Nineteen edits to a minibinder for an archaeal UPF0033 protein

The target is a UPF0033 domain-containing protein from Pyrodictium delaneyi.

Target sequence: MAQQGEVVDLRGKICPEPYVRAMKLLEQAPKGSVLRIVMDSWRRVIMLVSAVKALGMKVDVAKHDEKSFLITIEKSVEEKKEKS

Starting binder, 69 residues: GPSLRSEIFTFRDPDGNPWIQLVFVERDAAGKINVFPRVFDVSRKTRGEREAFIDRLRRFADRLIAAYN

This is the structural model for those sequences.
Amino acid sequence: MAQQGEVVDLRGKICPEPYVRAMKLLEQAPKGSVLRIVMDSWRRVIMLVSAVKALGMKVDVAKHDEKSFLITIEKSVEEKKEKS
Amino acid sequence: GPSLRSEIFTFRDPDGNPWIQLVFVERDAAGKINVFPRVFDVSRKTRGEREAFIDRLRRFADRLIAAYN
């Protein structure tokens, strides 16, 4: 089985902040991998979604449970300038 | 060299309420990409007020980008 897209639970009070944590994970993820993140605040969801879209990556949002969302991000293999 | 750009997004939450996001993408002097989203709950604004708000956000972003670049 491919080990892409492990689910990372960022519900509740996450330090430093769920958005910051999610962006760090995205930065560290291998190109072409899939990142799956759970968040329980729409404000945080759209912060992440808009940031990811602004970077040109594919992102999907689905309901996870009654009070949370699953964000699925495909880290683009097309970002030729951002590899650090 | 360093650069700054912006994008504006509109989303509807599961209840149908509108949200607007202003996102800045910066490439700093070290070449690092930094992303700064700002999220606005605009559910209390009419359609015309939301359009005007987007115009104000665009003008604000243009001023910042001009000063940065």

Every structure and every binding outcome described here is computed, not measured, so read each effect as a model's prediction.

The first mutant carries F11W. Phe11 sits on the binder's first strand, where its ring lies against the target's Ile46, Val49, Ser50 and Lys53. The outcome of F11W is a large predicted loss of binding to the target, and the starting design stays the reference. Trp11 keeps Ile46 and Val49 but no longer reaches Ser50 or Lys53. Nearby, the binder's Phe9 also loses Lys53 and Ala54, while Gln21 picks up hydrogen bonds to Ser50 and to the backbone of Ile46. Tryptophan is larger than phenylalanine, and the likely reason for the loss is that the extra bulk disturbs a fit that suited the smaller ring.

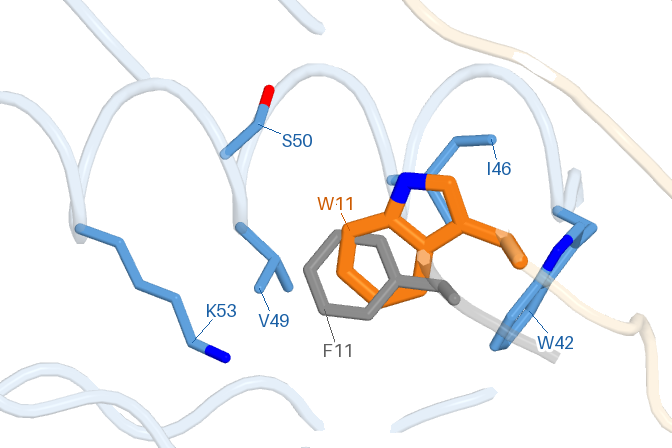
Close-up of F11W, with the old side chain in gray, the new one in orange and the target's Trp42, Ile46, Val49, Ser50 and Lys53 in blue. Only one of the repeated predictions is pictured each time, with dashes for its possible hydrogen bonds; the description keeps to bonds found in a majority of the models.

Next comes I65V, on the binder's helix. Ile65 has no steady contact with the target, and the replacement trims it by a single carbon. Binding to the target under I65V is predicted to be about the same, and the reference does not change. Val65 makes no steady contact either. A small change between two greasy side chains, away from the target, probably gives the interface little to notice.

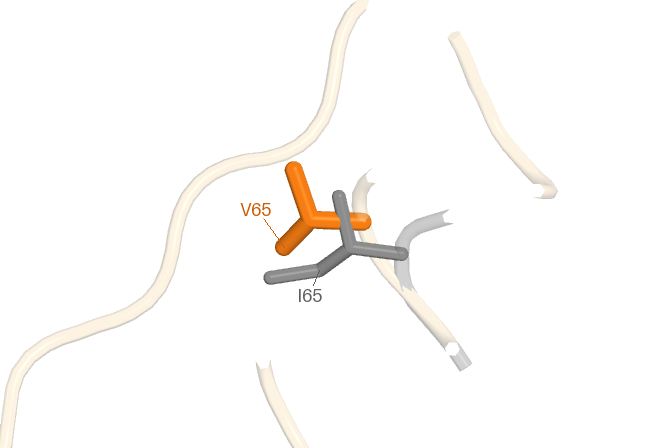
Close-up of I65V, where no target residue is close enough to be drawn.

P14A moves to the loop after the first strand. Pro14 rests against two aromatic residues of the target, Trp42 and Phe69. Once the P14A variant is adopted, the binder is expected to bind the target far more loosely, so it is not carried forward. The model offers no reliable placement for this mutant, so its contacts cannot be read. Alanine is smaller than proline, and it probably offers those two aromatic rings less nonpolar surface.

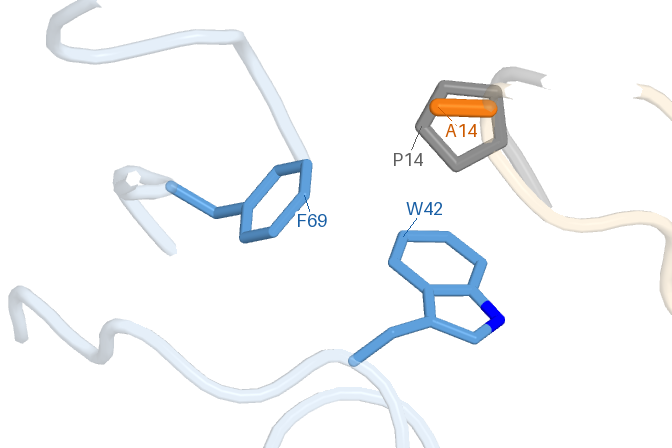
Close-up of P14A, laid onto the earlier design's pose, with the target's Trp42 and Phe69.

In W19E, a large aromatic residue on the second strand becomes a negatively charged one. Trp19 of the binder covers the target's Trp42 and Ile46. The outcome of W19E is a large predicted loss of binding to the target, and the reference stands. No trustworthy pose comes out of the model, so the new contacts are unknown. The likely trouble is that glutamate brings charge, and much less nonpolar surface, to a spot facing tryptophan and isoleucine.

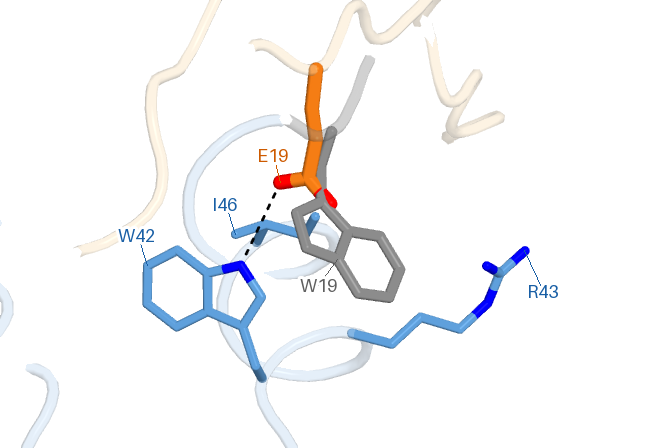
Close-up of W19E, with the target's Trp42, Arg43 and Ile46.

D13W makes roughly the reverse swap, at the end of the first strand. Asp13 is a small acidic residue that touches the target's Trp42. Binding to the target under D13W is predicted to be badly impaired, and the mutant is set aside. Its pose is too uncertain to say what Trp13 touches. An aromatic residue might be expected to like an aromatic neighbor, but tryptophan is far bulkier than aspartate and has no charge, and either difference could be at fault.

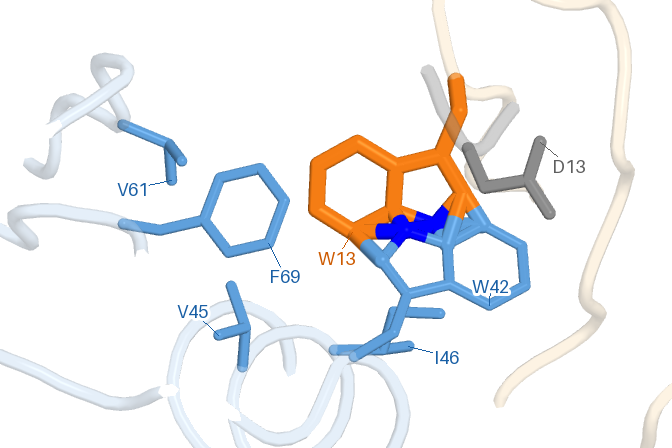
Close-up of D13W, with the target's Trp42, Val45, Ile46, Val61 and Phe69.

R5K keeps a positive charge near the start of the first strand. The side chain of Arg5 forms a hydrogen bond with the backbone of the target's Ala54. Once the R5K variant is adopted, the binder is predicted to bind the target more loosely, a plain loss rather than a drastic one, and the reference remains. Lys5 comes only marginally close to Ala54 and the hydrogen bond is gone, although the binder's Gln21 gains one to the target's Ser50. Since the charge is unchanged, the lost hydrogen bond is the likelier cause.

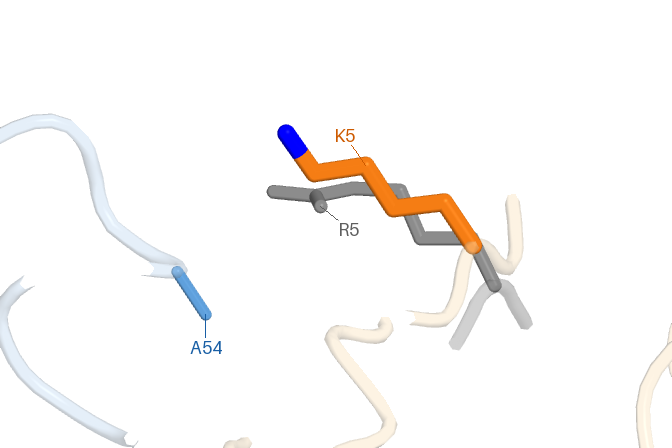
Close-up of R5K, with the target's Ala54.

D13E returns to position 13, where Asp13 touches the target's Trp42. This replacement keeps the negative charge and adds one carbon to the side chain. The outcome of D13E is no real predicted change in binding to the target, and the reference is kept. Glu13 still touches Trp42. The shared charge and the similar size probably explain why the two acids are interchangeable here.

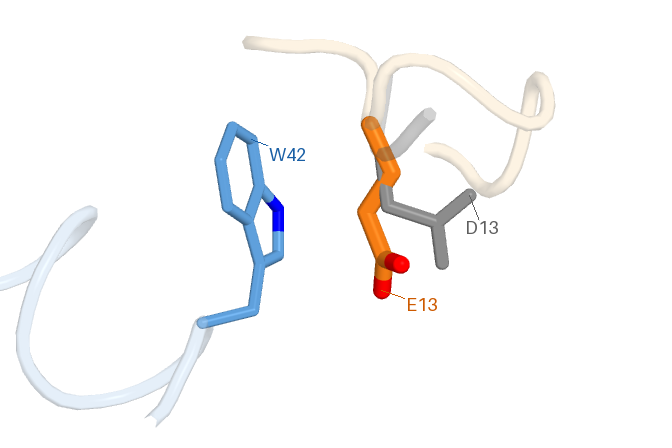
Close-up of D13E, with the target's Trp42.

P14E puts an acid at the loop position where the reference has Pro14 against the target's Trp42 and Phe69. Binding to the target under P14E is predicted to be severely impaired, and the mutant is dropped. The model does not settle on a dependable pose. A charged, flexible side chain is probably a poor substitute for compact, nonpolar proline beside two aromatic rings.

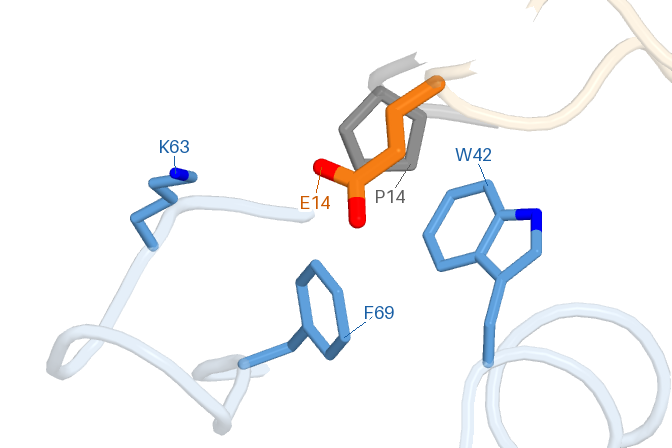
Close-up of P14E, with the target's Trp42, Lys63 and Phe69.

K32R exchanges one positive residue for another on the third strand. Lys32 makes only a marginal approach to the target's Glu27. Once the K32R variant is adopted, the binder is predicted to bind the target about as before, and the reference is unchanged. Arg32 makes no steady contact at all. Lys32 had little contact to lose, which probably explains why the swap matters so little.

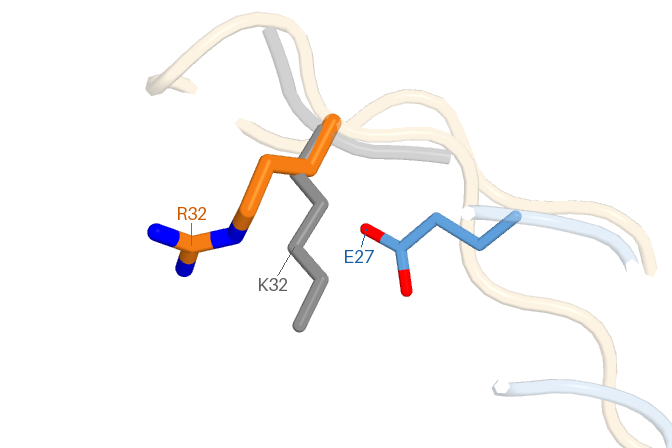
Close-up of K32R, with the target's Glu27.

D41L replaces an acidic residue with a greasy one, also on the third strand. Asp41 has no steady contact with the target. The outcome of D41L is a predicted gain in binding to the target, and this mutant becomes the new reference, so every later edit is made on top of it. Leu41 has no steady contact either, so the contacts do not explain the gain. An effect within the binder itself is possible, but nothing here demonstrates one.

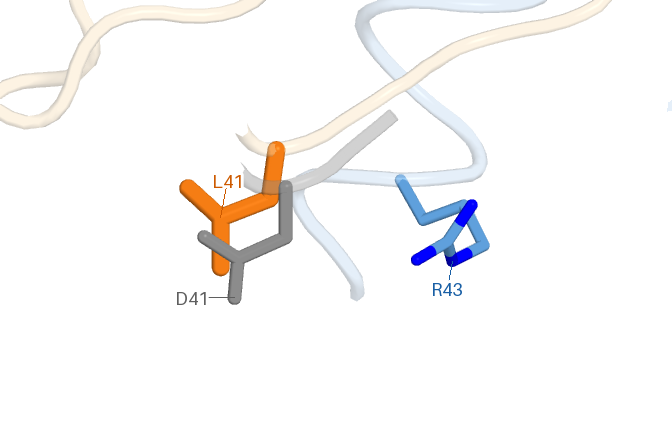
Close-up of D41L, with the target's Arg43.

P14D tries the shorter acid at position 14, now with Leu41 in place. Pro14 still lies against the target's Trp42 and Phe69. Binding to the target under P14D is predicted to be greatly impaired, and the D41L design remains the reference. The pose is again unreliable. As with glutamate, the likely problem is a charge where a nonpolar residue sat against aromatic ones.

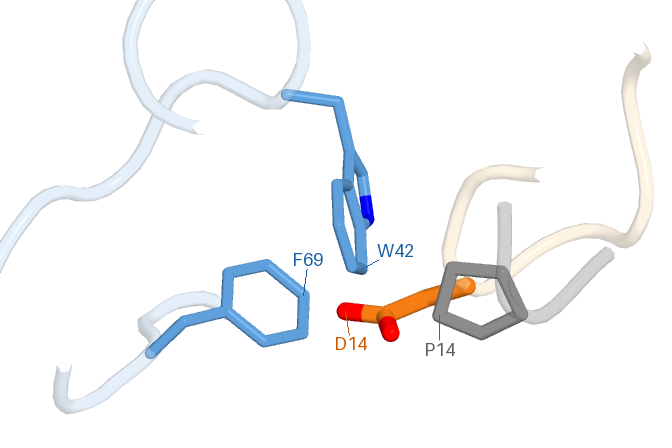
Close-up of P14D, laid onto the earlier design's pose, with the target's Trp42 and Phe69.

V23A shrinks a residue on the second strand. Val23 touches the target's Ser50 and Ala54. Once the V23A variant is adopted, the binder is predicted to bind the target much more loosely, and it is not kept. No confident placement is available for Ala23. Alanine is the smaller side chain, and the missing bulk probably leaves Ser50 and Ala54 less well covered.

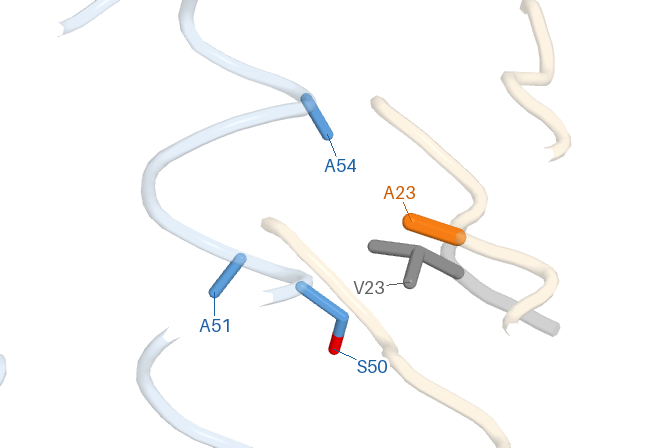
Close-up of V23A, with the target's Ser50, Ala51 and Ala54.

I33E places a negative charge on the third strand. In the reference, Ile33 only just approaches the target's Leu55. The outcome of I33E is a large predicted loss of binding to the target, and the reference stays put. Glu33 actually makes firmer contact with Leu55 than isoleucine did, so this is not a matter of lost touch. The probable reason is the kind of contact, which now sets a charged side chain against a greasy one.

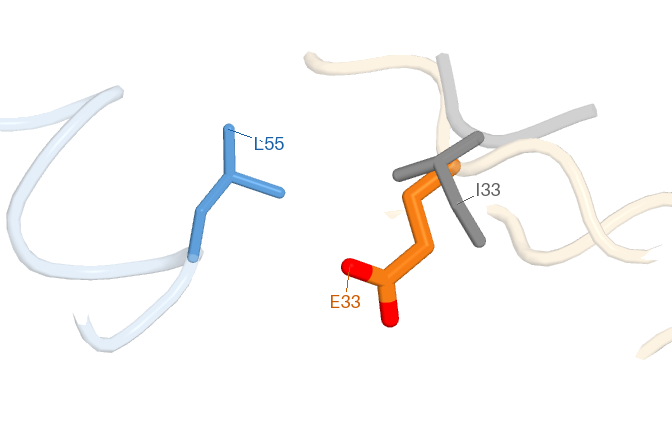
Close-up of I33E, with the target's Leu55.

F9L turns to the middle of the first strand. Phe9 spans the target's Ser50, Lys53 and Ala54, and leucine is nonpolar too, but smaller and not aromatic. Binding to the target under F9L is predicted to be impaired, a clear loss though not among the largest, and the mutant is passed over. Leu9 keeps Ser50 and loses Lys53 and Ala54. The smaller side chain probably cannot cover the same stretch of the target.

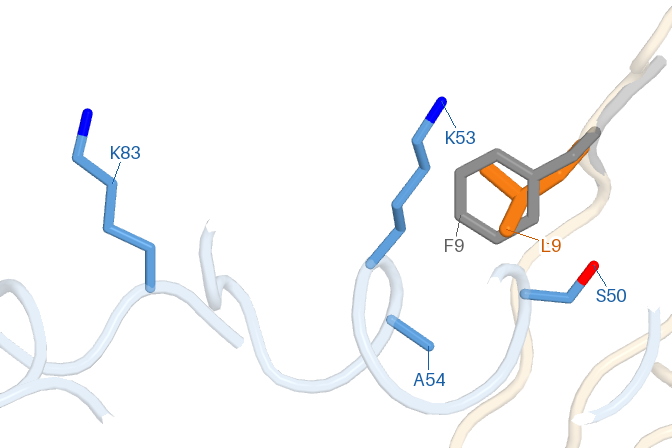
Close-up of F9L, with the target's Ser50, Lys53, Ala54 and Lys83.

P37Q swaps a nonpolar residue for a polar one on the third strand. Pro37 lies against the target's Tyr19 and Met47. Once the P37Q variant is adopted, the binder is predicted to bind the target far more loosely, and the reference holds. The mutant's pose cannot be trusted in detail. Glutamine's polar amide is probably less at home than proline beside tyrosine and methionine.

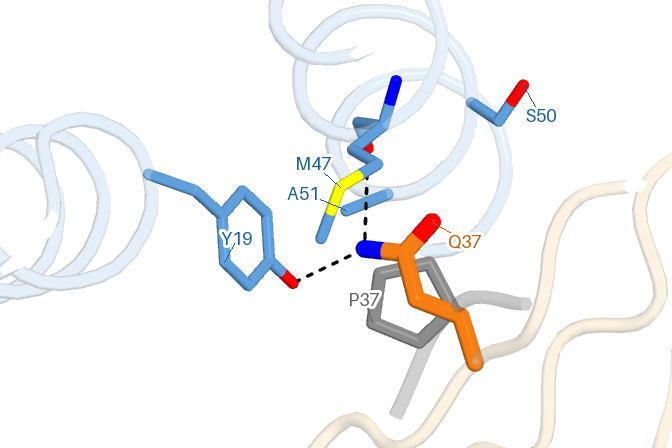
Close-up of P37Q, with the target's Tyr19, Met47, Ser50 and Ala51.

F9I goes back to Phe9, which touches the target's Ser50, Lys53 and Ala54, and tries isoleucine, a side chain that branches close to the backbone. The outcome of F9I is a large predicted loss of binding to the target, and it is not carried forward. The model gives no pose firm enough to list contacts. Like leucine, isoleucine is smaller than phenylalanine and lacks its ring, which probably costs coverage. Why it fares worse than leucine is not something the contacts can show.

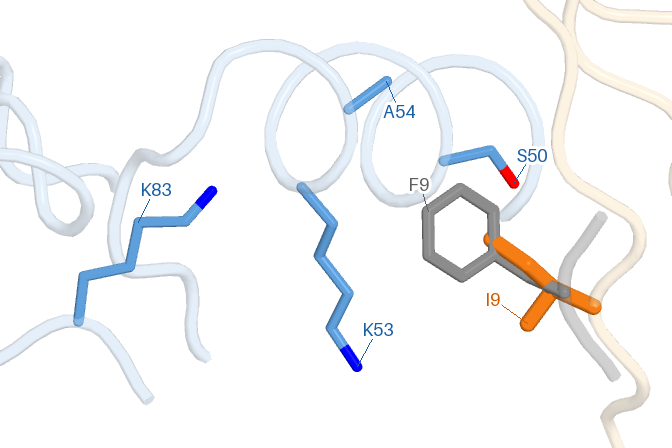
Close-up of F9I, with the target's Ser50, Lys53, Ala54 and Lys83.

V39L adds one carbon on the third strand. Val39 touches the target's Arg43, Ile46 and Met47, and its backbone forms a hydrogen bond with Arg43. Binding to the target under V39L is predicted to be strongly impaired, and the reference is retained. Leu39 still touches Arg43 and Ile46, but the contact with Met47 and the backbone hydrogen bond are both missing. Leucine is just as greasy as valine, so its greater size and different shape are the likelier problem.

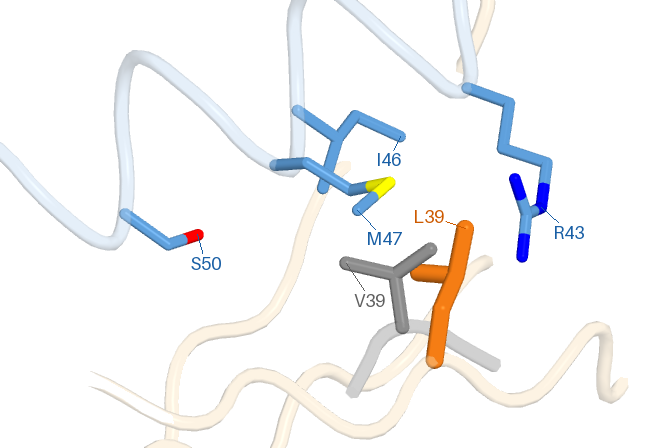
Close-up of V39L, with the target's Arg43, Ile46, Met47 and Ser50.

F9W tests a larger aromatic residue in place of Phe9 and its contacts with the target's Ser50, Lys53 and Ala54. Once the F9W variant is adopted, the binder is predicted to bind the target much more loosely, and the reference stays. No dependable pose emerges for Trp9. This replacement keeps an aromatic ring, so aromaticity alone does not seem to be enough, and tryptophan is probably too big for the space.

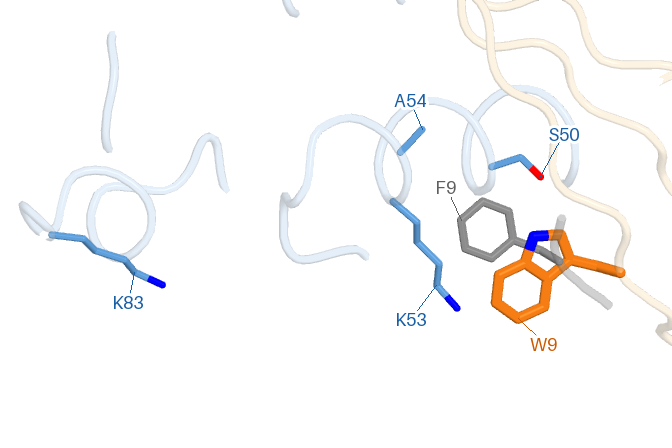
Close-up of F9W, with the target's Ser50, Lys53, Ala54 and Lys83.

Q21V changes a polar residue to a nonpolar one on the second strand. Gln21 touches the target's Ile46 and Ser50. The outcome of Q21V is a predicted gain in binding to the target, and the mutant becomes the new reference. Val21 touches the same two residues, so the gain does not come from reaching new ones. A plausible reason is that valine suits the greasy side chain of Ile46 better and has no polar amide to leave unsatisfied.

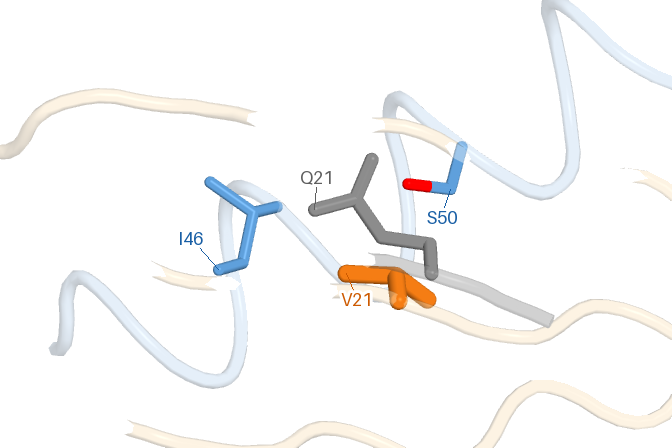
Close-up of Q21V, with the target's Ile46 and Ser50.

That is the last trial, and the best design overall is the starting binder with D41L + Q21V. Its predicted binding is far better than the starting design's, and its modelled interface is a confident one.

Final binder: GPSLRSEIFTFRDPDGNPWIVLVFVERDAAGKINVFPRVFLVSRKTRGEREAFIDRLRRFADRLIAAYN

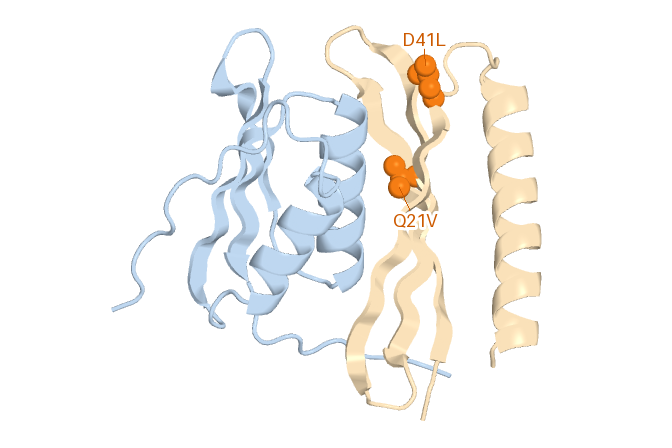
The whole final complex, with the target in pale blue, the binder in pale orange and the side chains that differ from the start shown as orange spheres.

What does this target want from a binder? The predictions favor a mostly nonpolar face, built from three strands and a loop, lying against target helix residues from Trp42 to Leu55, with Tyr19, Met23 and Phe69 at the edges. On the first strand, position 9 calls for phenylalanine: leucine, isoleucine and tryptophan all lose, leucine least. Position 11 also favors phenylalanine over tryptophan, the only alternative tried. On the second strand, Trp19 should not give way to glutamate, Val23 should not shrink to alanine, and position 21 does better with valine than with glutamine. On the third strand, proline at 37 and valine at 39 are the ones to keep, since glutamine and leucine in their places are predicted to cost a great deal.

Polar residues have their place at the edges. Position 5 favors arginine, whose side chain bonds to the backbone of the target's Ala54, and lysine is a weaker stand-in. Position 13 accepts either acid beside the target's Trp42 but not tryptophan. Next to it, position 14 favors proline, with alanine, aspartate and glutamate all costly. Glu7 and Val35 also touch the target in the final model, but neither was varied, so their importance is untested.

The main things to avoid are a charge facing the target's greasy residues, as at positions 19 and 33, and extra bulk where the fit is already close, as at 9, 11 and 39. Positions 32 and 65 tolerate the conservative swaps tried there. Leucine at 41 is worth keeping on the strength of its predicted gain, though the contacts leave the reason open.